The starting design is a 118-residue nanobody directed against a putative pre-16S rRNA nuclease from Armatimonas. All structures and outcomes here come from computational prediction, with no laboratory measurement behind them.

Target sequence: MRLLGVDLGTKRIGIAVTDELGFGAYPRTTLARARSRAEDIAAILAWAEREAAEAIVIGLPLSFQGTKNDWTLHCERFAAALGESTALPIILQDEFLSSQEAQADLIAAGVSRKRRDAVIDQAAAVRILESYLKSQ

Starting nanobody: QVQLVETGGGLVQPGGSLKLSCAASGSVSSMYASGWYRQAPGKQRELVATMSGDGSTYSEDSVKGRFTISRDNAKNTVYLQMNSLKPEDTAVYYCNAIIKGNSYELYWGQGTQVTVSS

The predicted pose of the binder on its target:
């Protein structure tokens, strides 16, 4: 099953994809957040169509800490709007550490800060897909 | 598989009340988050109220103080209590939910009509 991985950030959106059989995950691109949620969703769906994705896996920082996490509410509403705009299944993966792990990997590899910012979101999207595949 | 079904819609006079229900059935381990949306004729679907996984709630300004979202986890059901209804609240109301089965997945209901008219 080909899956599109989405790491939703405040400024950027990381995009990754699995192979057709769902054995591995690969980075694709990093999108800058648009002025509107509708534009962000359209860009994600354009990538889903380009990759022939059969479902979208979006990372969600699942939290039990109450009202302090406005970002979690935003992500839940984004997922709902995305699901309204497509017939593709929307799968939510609990991945609050994926950006931190991606950054640590890139620092260990000596990637510059500017390049790290551009790549971290794609790596986080890859980790979201890998975590989903492993939980299956 | 999971199915969401809304009930409780109908015709009500301005100032009246309705309580909508959205029941999840099928392979439901838990209901993580849920929301209510509405679509008036000729308009786009809009958010009304949500409940996050931690139980915190949000309501749009147009319904704040009048509509209350709640959930019964034992019944896998989310509710929308609608008070002080106005003609502009007339719409098809949809629920959605993020539900854990083998994974967390998003589901939508088919909608229930609410009509506020004299």
């Amino acid at each position: 099953m080909r899956l599109l991985g989405v790491d939703l950030g405040t400024k950027r959106i990381g995009i990754a994809v699995t192979d057709e059989l769902g054995f591995g995950a690969y980075p694709r691109t990093t999108l800058a957040r648009a002025r509107s949620r509708a534009e962000d969703i359209a860009a994600i769906l354009a990538w889903a169509e380009r990759e022939a994705a059969e479902a979208i896996v979006i990372g969600l920082p699942l939290s039990f800490q109450g009202t302090k996490n406005d970002w979690t509410l935003h992500c839940e509403r984004f997922a709902a709007a995305l699901g309204e705009s497509t017939a593709l299944p929307i799968i939510l993966q609990d991945e609050f550490l994926s950006s931190q792990e991606a950054q640590a990997d890139l620092i260990a590899a000596g990637v510059s800060r500017k390049r790290r910012d551009a790549v971290i979101d794609q790596a986080a999207a890859v980790r979201i897909l890998e975590s989903y595949l492993k939980s299956q | 598989q999971v199915q969401l079904v809304e009930t409780g819609g109908g015709l009500v006079q301005p100032g009246g009340s309705l309580k909508l229900s959205c029941a999840a059935s099928g392979s439901v381990s838990s209901m993580y988050a849920s929301g209510w949306y509405r679509q008036a004729p000729g308009k786009q679907r809009e958010l009304v109220a949500t409940m996050s996984g931690d139980g915190s709630t949000y309501s749009e300004d147009s319904v704040k103080g009048r509509f209350t979202i709640s959930r019964d986890n034992a019944k896998n059901t989310v509710y929308l209590q609608m008070n002080s209804l106005k003609p502009e609240d007339t719409a098809v109301y949809y629920c959605n939910a993020i539900i854990k089965g083998n994974s967390y997945e998003l589901y939508w209901g088919q909608g229930t009509q609410v009509t506020v008219s004299s």

Residues are numbered sequentially along each chain, not by an antibody scheme. The nanobody sits across a target helix and the neighboring strand. In CDR3, Tyr104 and Leu106 form backbone hydrogen bonds with the strand's Leu92 and Ile90, while Ile98 and Glu105 pack against its Leu92 and Ile91. Along the helix, the binder's Tyr32 and Ser52 hydrogen-bond to Glu76, and its Tyr58 rests on Leu73. The framework also takes part: Leu47 lies against target Arg77, Trp108 covers target Ala80 and Glu84, and Arg45 forms a salt bridge with that glutamate.

## Candidate 1: Tyr58→Asp

Tyr58, in CDR2, packs against Leu73 of the target helix. With aspartate in its place, the candidate underperforms the starting design in silico. No reliable binding mode emerges, plausibly because a short, charged side chain cannot cover a leucine as an aromatic ring does.

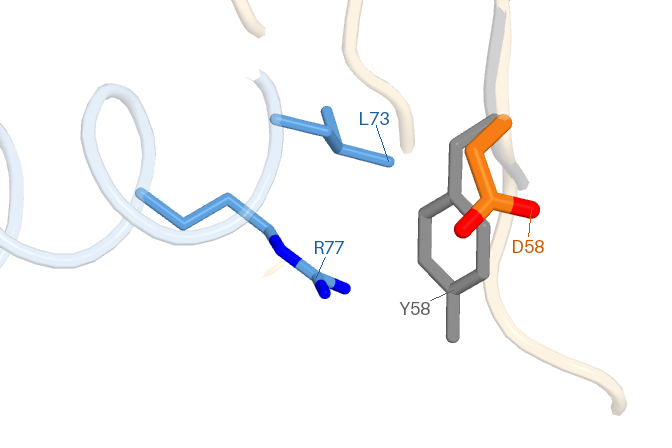
Tyr58→Asp overlaid on the earlier pose near target Leu73 and Arg77, with the old side chain gray, the new one orange and target residues blue. In every panel, a dashed line is a polar contact in that particular model; the text goes by what most predictions agree on, which may be fewer bonds.

## Candidate 2: Asn96→Gly

Asn96, at the base of CDR3, only grazes target Ala80. Its mutation to glycine is computed to be strongly unfavorable, and the complex cannot be modelled with confidence. So slight a contact hardly explains the loss, though glycine may loosen the base of the loop.

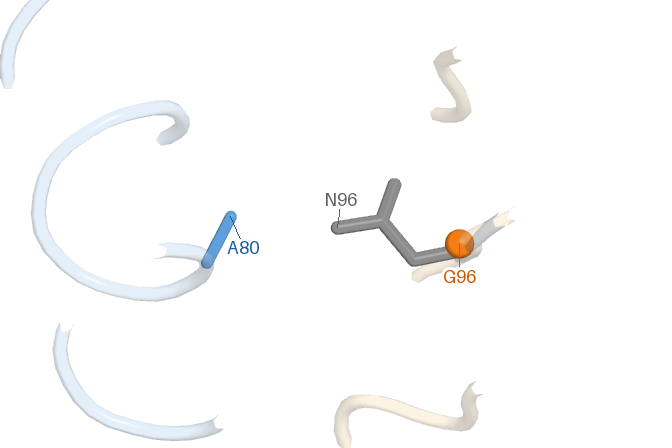
Asn96→Gly overlaid on the earlier pose, beside target Ala80.

## Candidate 3: Asp54→Gln + Asn96→Ile

Asp54, in CDR2, brushes the target loop at Gly66 and Thr67, and Asn96 lies at the edge of target Ala80. Predicted affinity decreases sharply when both are replaced. The binder's placement becomes uncertain, and the effects of the lost charge and the β-branched isoleucine cannot be separated.

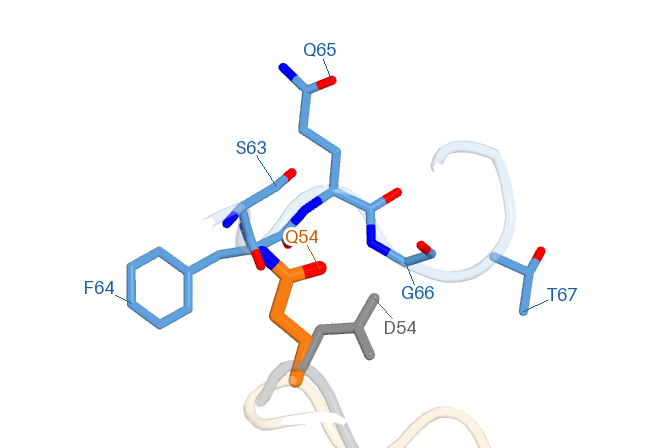
Asp54→Gln overlaid on the earlier pose, along target residues Ser63 to Thr67.

## Candidate 4: Asp54→Ile + Ile98→Thr

This pair alters Asp54, lightly touching the same target loop, and Ile98, which packs on target Leu92. The candidate falls far behind the starting design in silico and has no dependable pose. Threonine offers a leucine less nonpolar surface, but removing the aspartate could matter just as much.

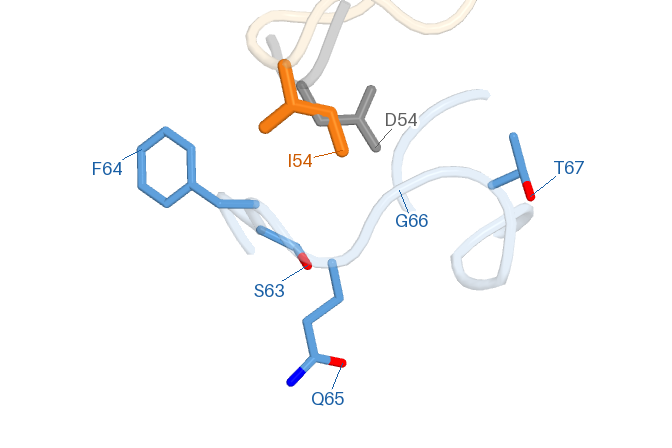
Asp54→Ile overlaid on the earlier pose, along target residues Ser63 to Thr67.

## Candidate 5: Glu105→Val

Glu105 lies against target Ile91, between the two CDR3 residues that hydrogen-bond to the strand. Predicted affinity increases with valine, and this candidate becomes the running best. Valine makes only faint contact with target Ile90 and Ile91, so added packing is an unlikely cause. More probably, it removes a charge from a nonpolar surface and favors the extended backbone that strand pairing requires.

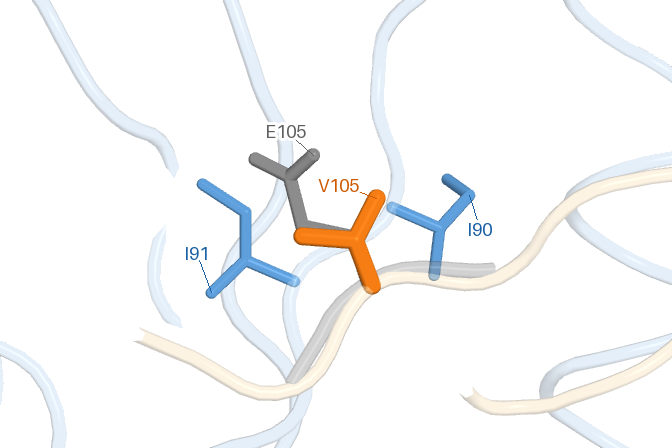
Glu105→Val beside target Ile90 and Ile91.

## Candidate 6: Leu106→Met

Leu106 packs on target Ala80 and Ile90 and bonds to the latter's backbone. Methionine is computed to be roughly neutral and is not kept. It preserves the hydrogen bond and packs on target Ala79 and Ala80, while the binder's Ser52 and Trp108 gain contacts with Lys68 and the Ala80 backbone, respectively. A flexible chain of about leucine's size seems to fit equally well.

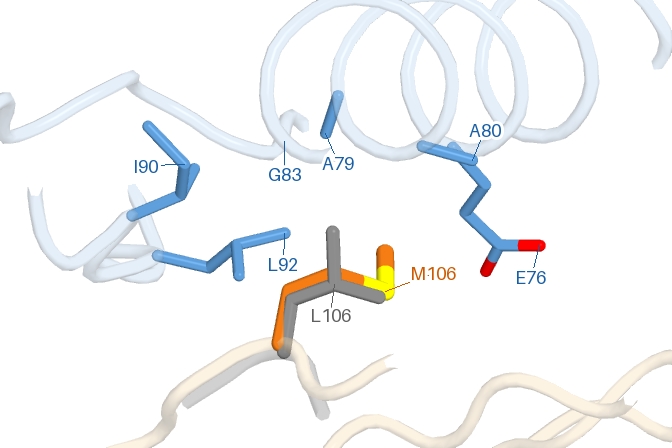
Leu106→Met among target Ala79, Ala80, Ile90 and Leu92.

## Candidate 7: Ile98→Trp + Ser103→Tyr

Ile98 rests on target Leu92, while Ser103 has marginal contact with target Ile91 and Tyr132. Placing aromatic residues at both CDR3 positions is computed to be highly unfavorable. The model finds no convincing arrangement, perhaps because one or both rings crowd the strand pairing.

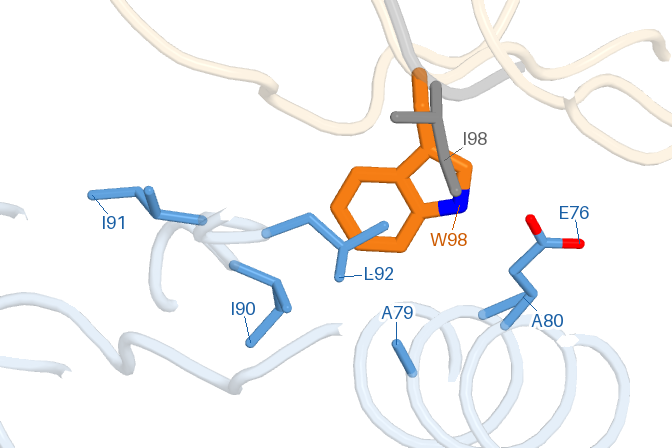
Ile98→Trp near target Glu76, Ala80 and Leu92.

## Candidate 8: Ala33→Arg

Ala33, in CDR1, scarcely reaches target Glu76. The arginine candidate outperforms the running best in silico and takes its place. Arg33 packs against Glu76 and forms a salt bridge with it, likely a better match for the carboxylate than the hydrogen bonds from the binder's Tyr32 and Ser52, which disappear. Tyr32 now bonds to the backbone of target Leu62, and the framework's Tyr37 and Trp108 gain contacts with target Ala80.

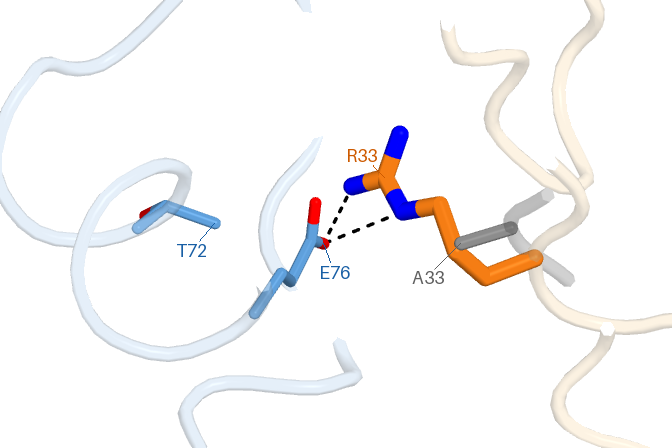
Ala33→Arg beside target Thr72 and Glu76.

## Candidate 9: Ser52→Gly + Gly53→Ala

Neither of these CDR2 residues holds a consistent contact with the target in the running best. Changing them together increases predicted affinity, and both mutations are carried forward. Gly52 now brushes target Gln65 and Thr67, and Ala53 brushes Gln65. These light contacts explain little, although the pair may let CDR2 settle closer to the target loop.

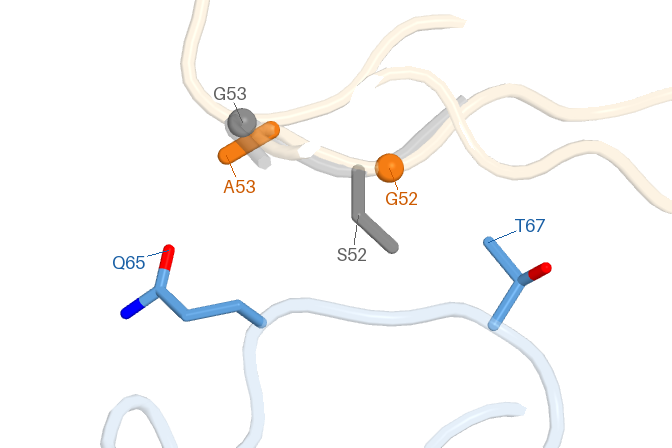
Ser52→Gly + Gly53→Ala facing target Gln65 and Thr67.

## Candidate 10: Tyr104→Leu

Tyr104 packs on target Leu62 and Leu92 and pairs with the Leu92 backbone. Leucine leaves predicted affinity essentially unchanged, so tyrosine stays. The new residue loses Leu62 but retains both interactions with Leu92, suggesting that these matter more than the ring itself.

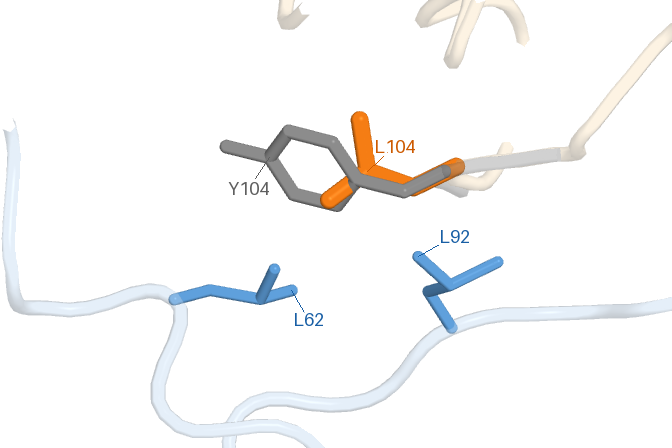
Tyr104→Leu beside target Leu62 and Leu92.

## Candidate 11: Arg33→Ala + Val105→Arg

Besides its salt bridge to target Glu76, Arg33 now hydrogen-bonds to the backbone of target Phe64 and Gly66. Val105 lightly touches target Ile90 and Ile91. The double mutant underperforms the running best by a wide margin in silico, with no trustworthy pose. Losing the salt bridge and returning a charge to the nonpolar strand could both contribute.

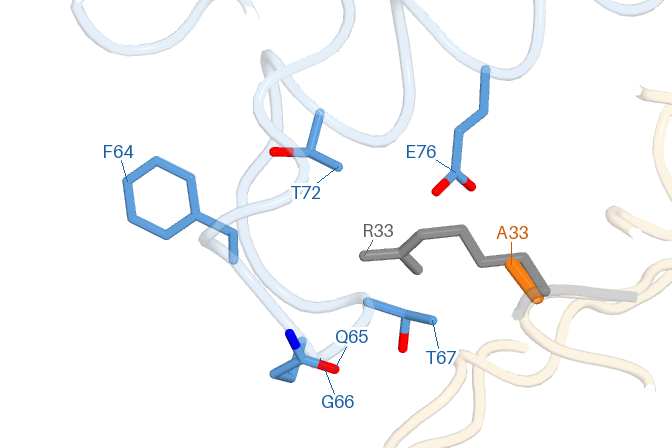
Arg33→Ala overlaid on the earlier pose, near target Phe64, Gly66 and Glu76.

## Candidate 12: Asn96→Tyr

Asn96 still makes only a glancing contact with target Ala80. Tyrosine here is computed to be unfavorable. The larger side chain finds no lasting partner on the target, which suggests that a rigid ring is the wrong shape for this space.

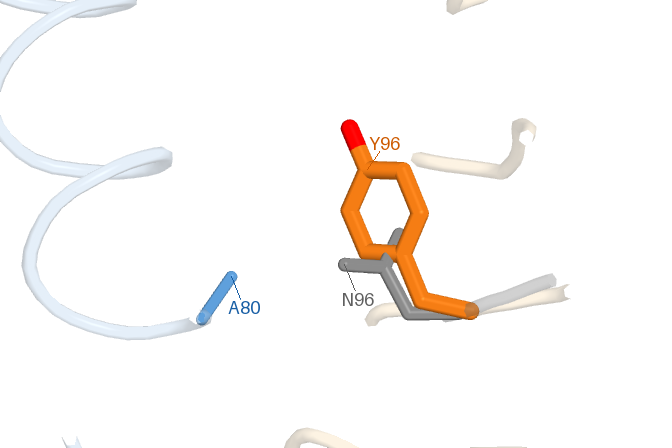
Asn96→Tyr near target Ala80.

## Candidate 13: Ala53→Gln + Ile98→Met

Ala53 skims target Gln65, and Ile98 packs on target Leu92. With both mutated, predicted affinity decreases greatly. Gln53 holds no stable contact, whereas Met98 reaches target Glu76 as well as Leu92. The binder's Tyr32 switches its hydrogen bond from the Leu62 backbone to Glu76, and its Ser103 gains one to target Gln136. These shifts do not clearly account for the loss or assign it to either mutation.

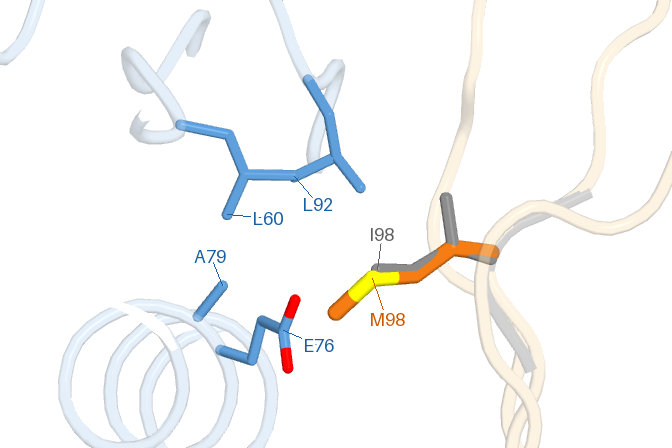
Ile98→Met among target Leu60, Glu76, Ala79 and Leu92.

## Candidate 14: Asp54→Ser + Tyr104→Gln

In the running best, Asp54 packs on target Gln65, while Tyr104 covers target Leu62 and Leu92 and bonds to the strand. The combination is computed to be very unfavorable and yields no well-defined complex. Glutamine may be too polar for a surface that accepts tyrosine or leucine, but the change at position 54 could also be responsible.

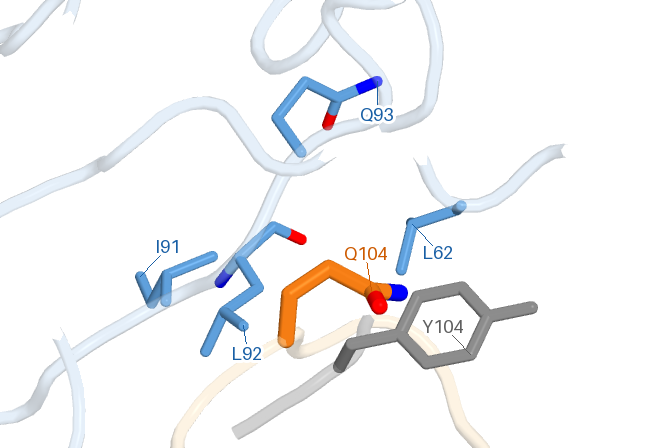
Tyr104→Gln overlaid on the earlier pose, near target Leu62, Ile91, Leu92 and Gln93.

## Candidate 15: Leu106→Phe

Leu106 packs on target Ala80 and hydrogen-bonds to the backbone of target Ile90. The phenylalanine candidate underperforms heavily in silico. Both interactions survive, the ring also reaches target Leu92, and the binder's Ser103 meets target Tyr132, so lost contacts are not the explanation. The ring may be too bulky for a space between helix and strand that accommodates leucine and methionine.

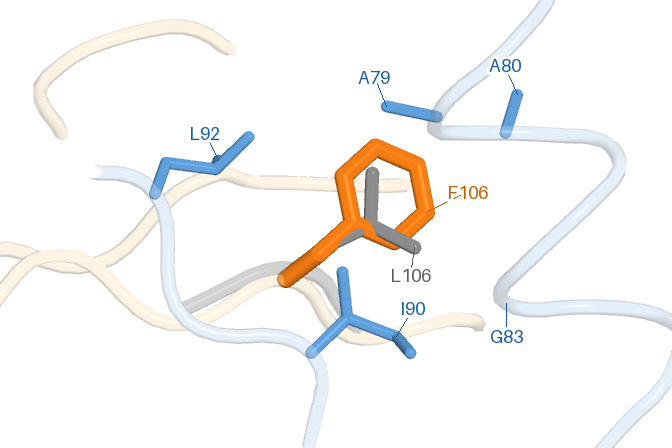
Leu106→Phe among target Ala79, Ala80, Ile90 and Leu92.

## Candidate 16: Tyr32→Gly + Asn96→Leu

Tyr32 packs on target Leu62 and bonds to its backbone, while Asn96 just reaches target Ala80. Predicted affinity increases, making this the new running best. Gly32 gives up the tyrosine's contacts, and Leu96 packs on Ala80 as the binder's Leu106 moves off it. The binder's Thr50 also gains packing and a hydrogen bond with target Glu76. Leucine may fit over Ala80 better than the other residues tried, but its effect cannot be separated from the room freed at position 32.

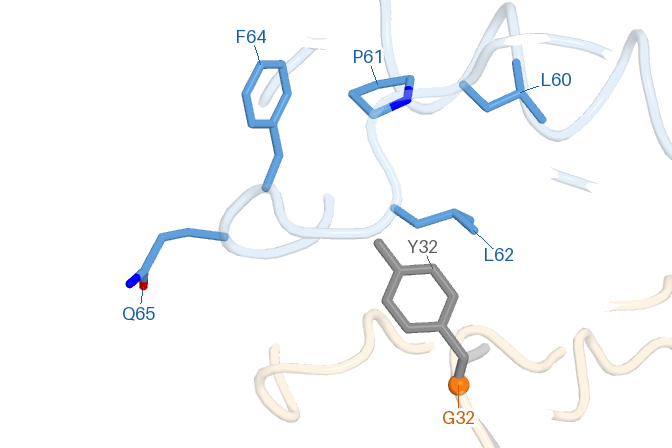
Tyr32→Gly beside target Leu60, Pro61, Leu62, Phe64 and Gln65.

## Candidate 17: Arg33→Ala

Arg33 holds a salt bridge with target Glu76 and a hydrogen bond to the backbone of target Gly66. Reverting it alone is computed to be unfavorable. Alanine retains only a trace of contact with Glu76, and the binder's Thr50 no longer packs there. This supports the inference that the arginine itself helps tie the nanobody to both helix and loop.

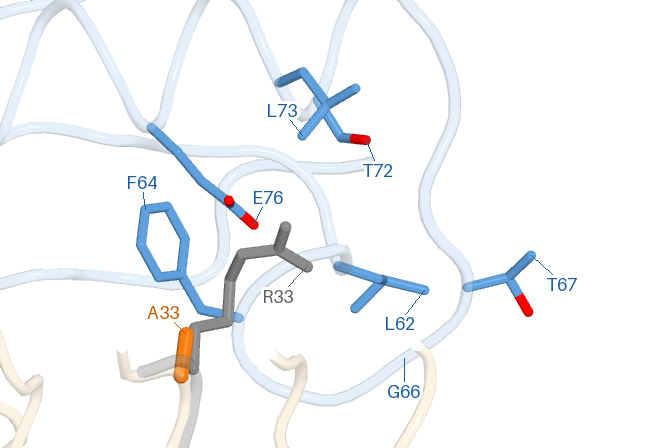
Arg33→Ala near target Gly66, Thr72 and Glu76.

## The resulting design

Candidate 16 is the overall best and far outperforms the starting design in silico, with a confidently predicted interface. It carries Tyr32→Gly + Ala33→Arg + Ser52→Gly + Gly53→Ala + Asn96→Leu + Glu105→Val.

Final nanobody: QVQLVETGGGLVQPGGSLKLSCAASGSVSSMGRSGWYRQAPGKQRELVATMGADGSTYSEDSVKGRFTISRDNAKNTVYLQMNSLKPEDTAVYYCLAIIKGNSYVLYWGQGTQVTVSS

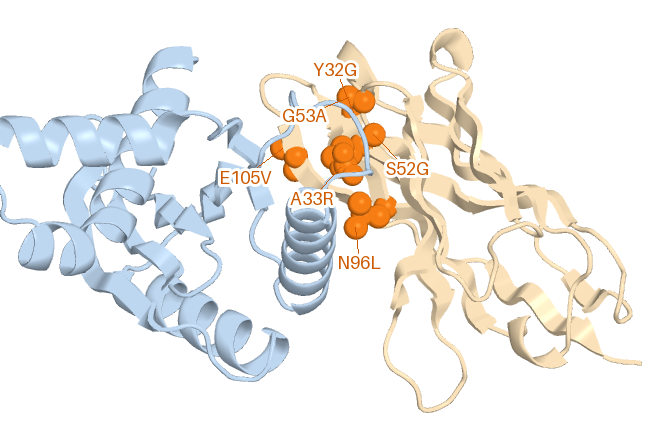
The whole final complex, with the target pale blue, the binder pale orange and side chains that differ from the start as orange spheres.

## What the target asks of a binder

Along the target helix, the predictions favor complementary charges around a nonpolar center. Arginine at binder position 33 pairs with Glu76, assisted by Thr50, while the framework's Arg45 and Glu60 pair with target Glu84 and Arg77. The binder's Tyr37, Leu96 and Trp108 cover Ala80. Its Tyr58 lies on target Leu73 and Thr67, and its Ser56 and Thr57 hydrogen-bond to that threonine. Small residues at 52 and 53 are favored as a pair, as are Gly32 and Leu96.

Along the target strand, the predictions favor backbone pairing from binder positions 104 and 106, supported by mainly nonpolar side chains: isoleucine at 98, tyrosine or leucine at 104, valine at 105, and leucine or methionine at 106.

They disfavor aspartate at 58, alanine at 33, glycine or tyrosine at 96, and phenylalanine at 106. Every candidate that alters Asp54 or Ile98 also fares much worse, though always with a second mutation present, so keeping those two residues is a precaution rather than an established requirement.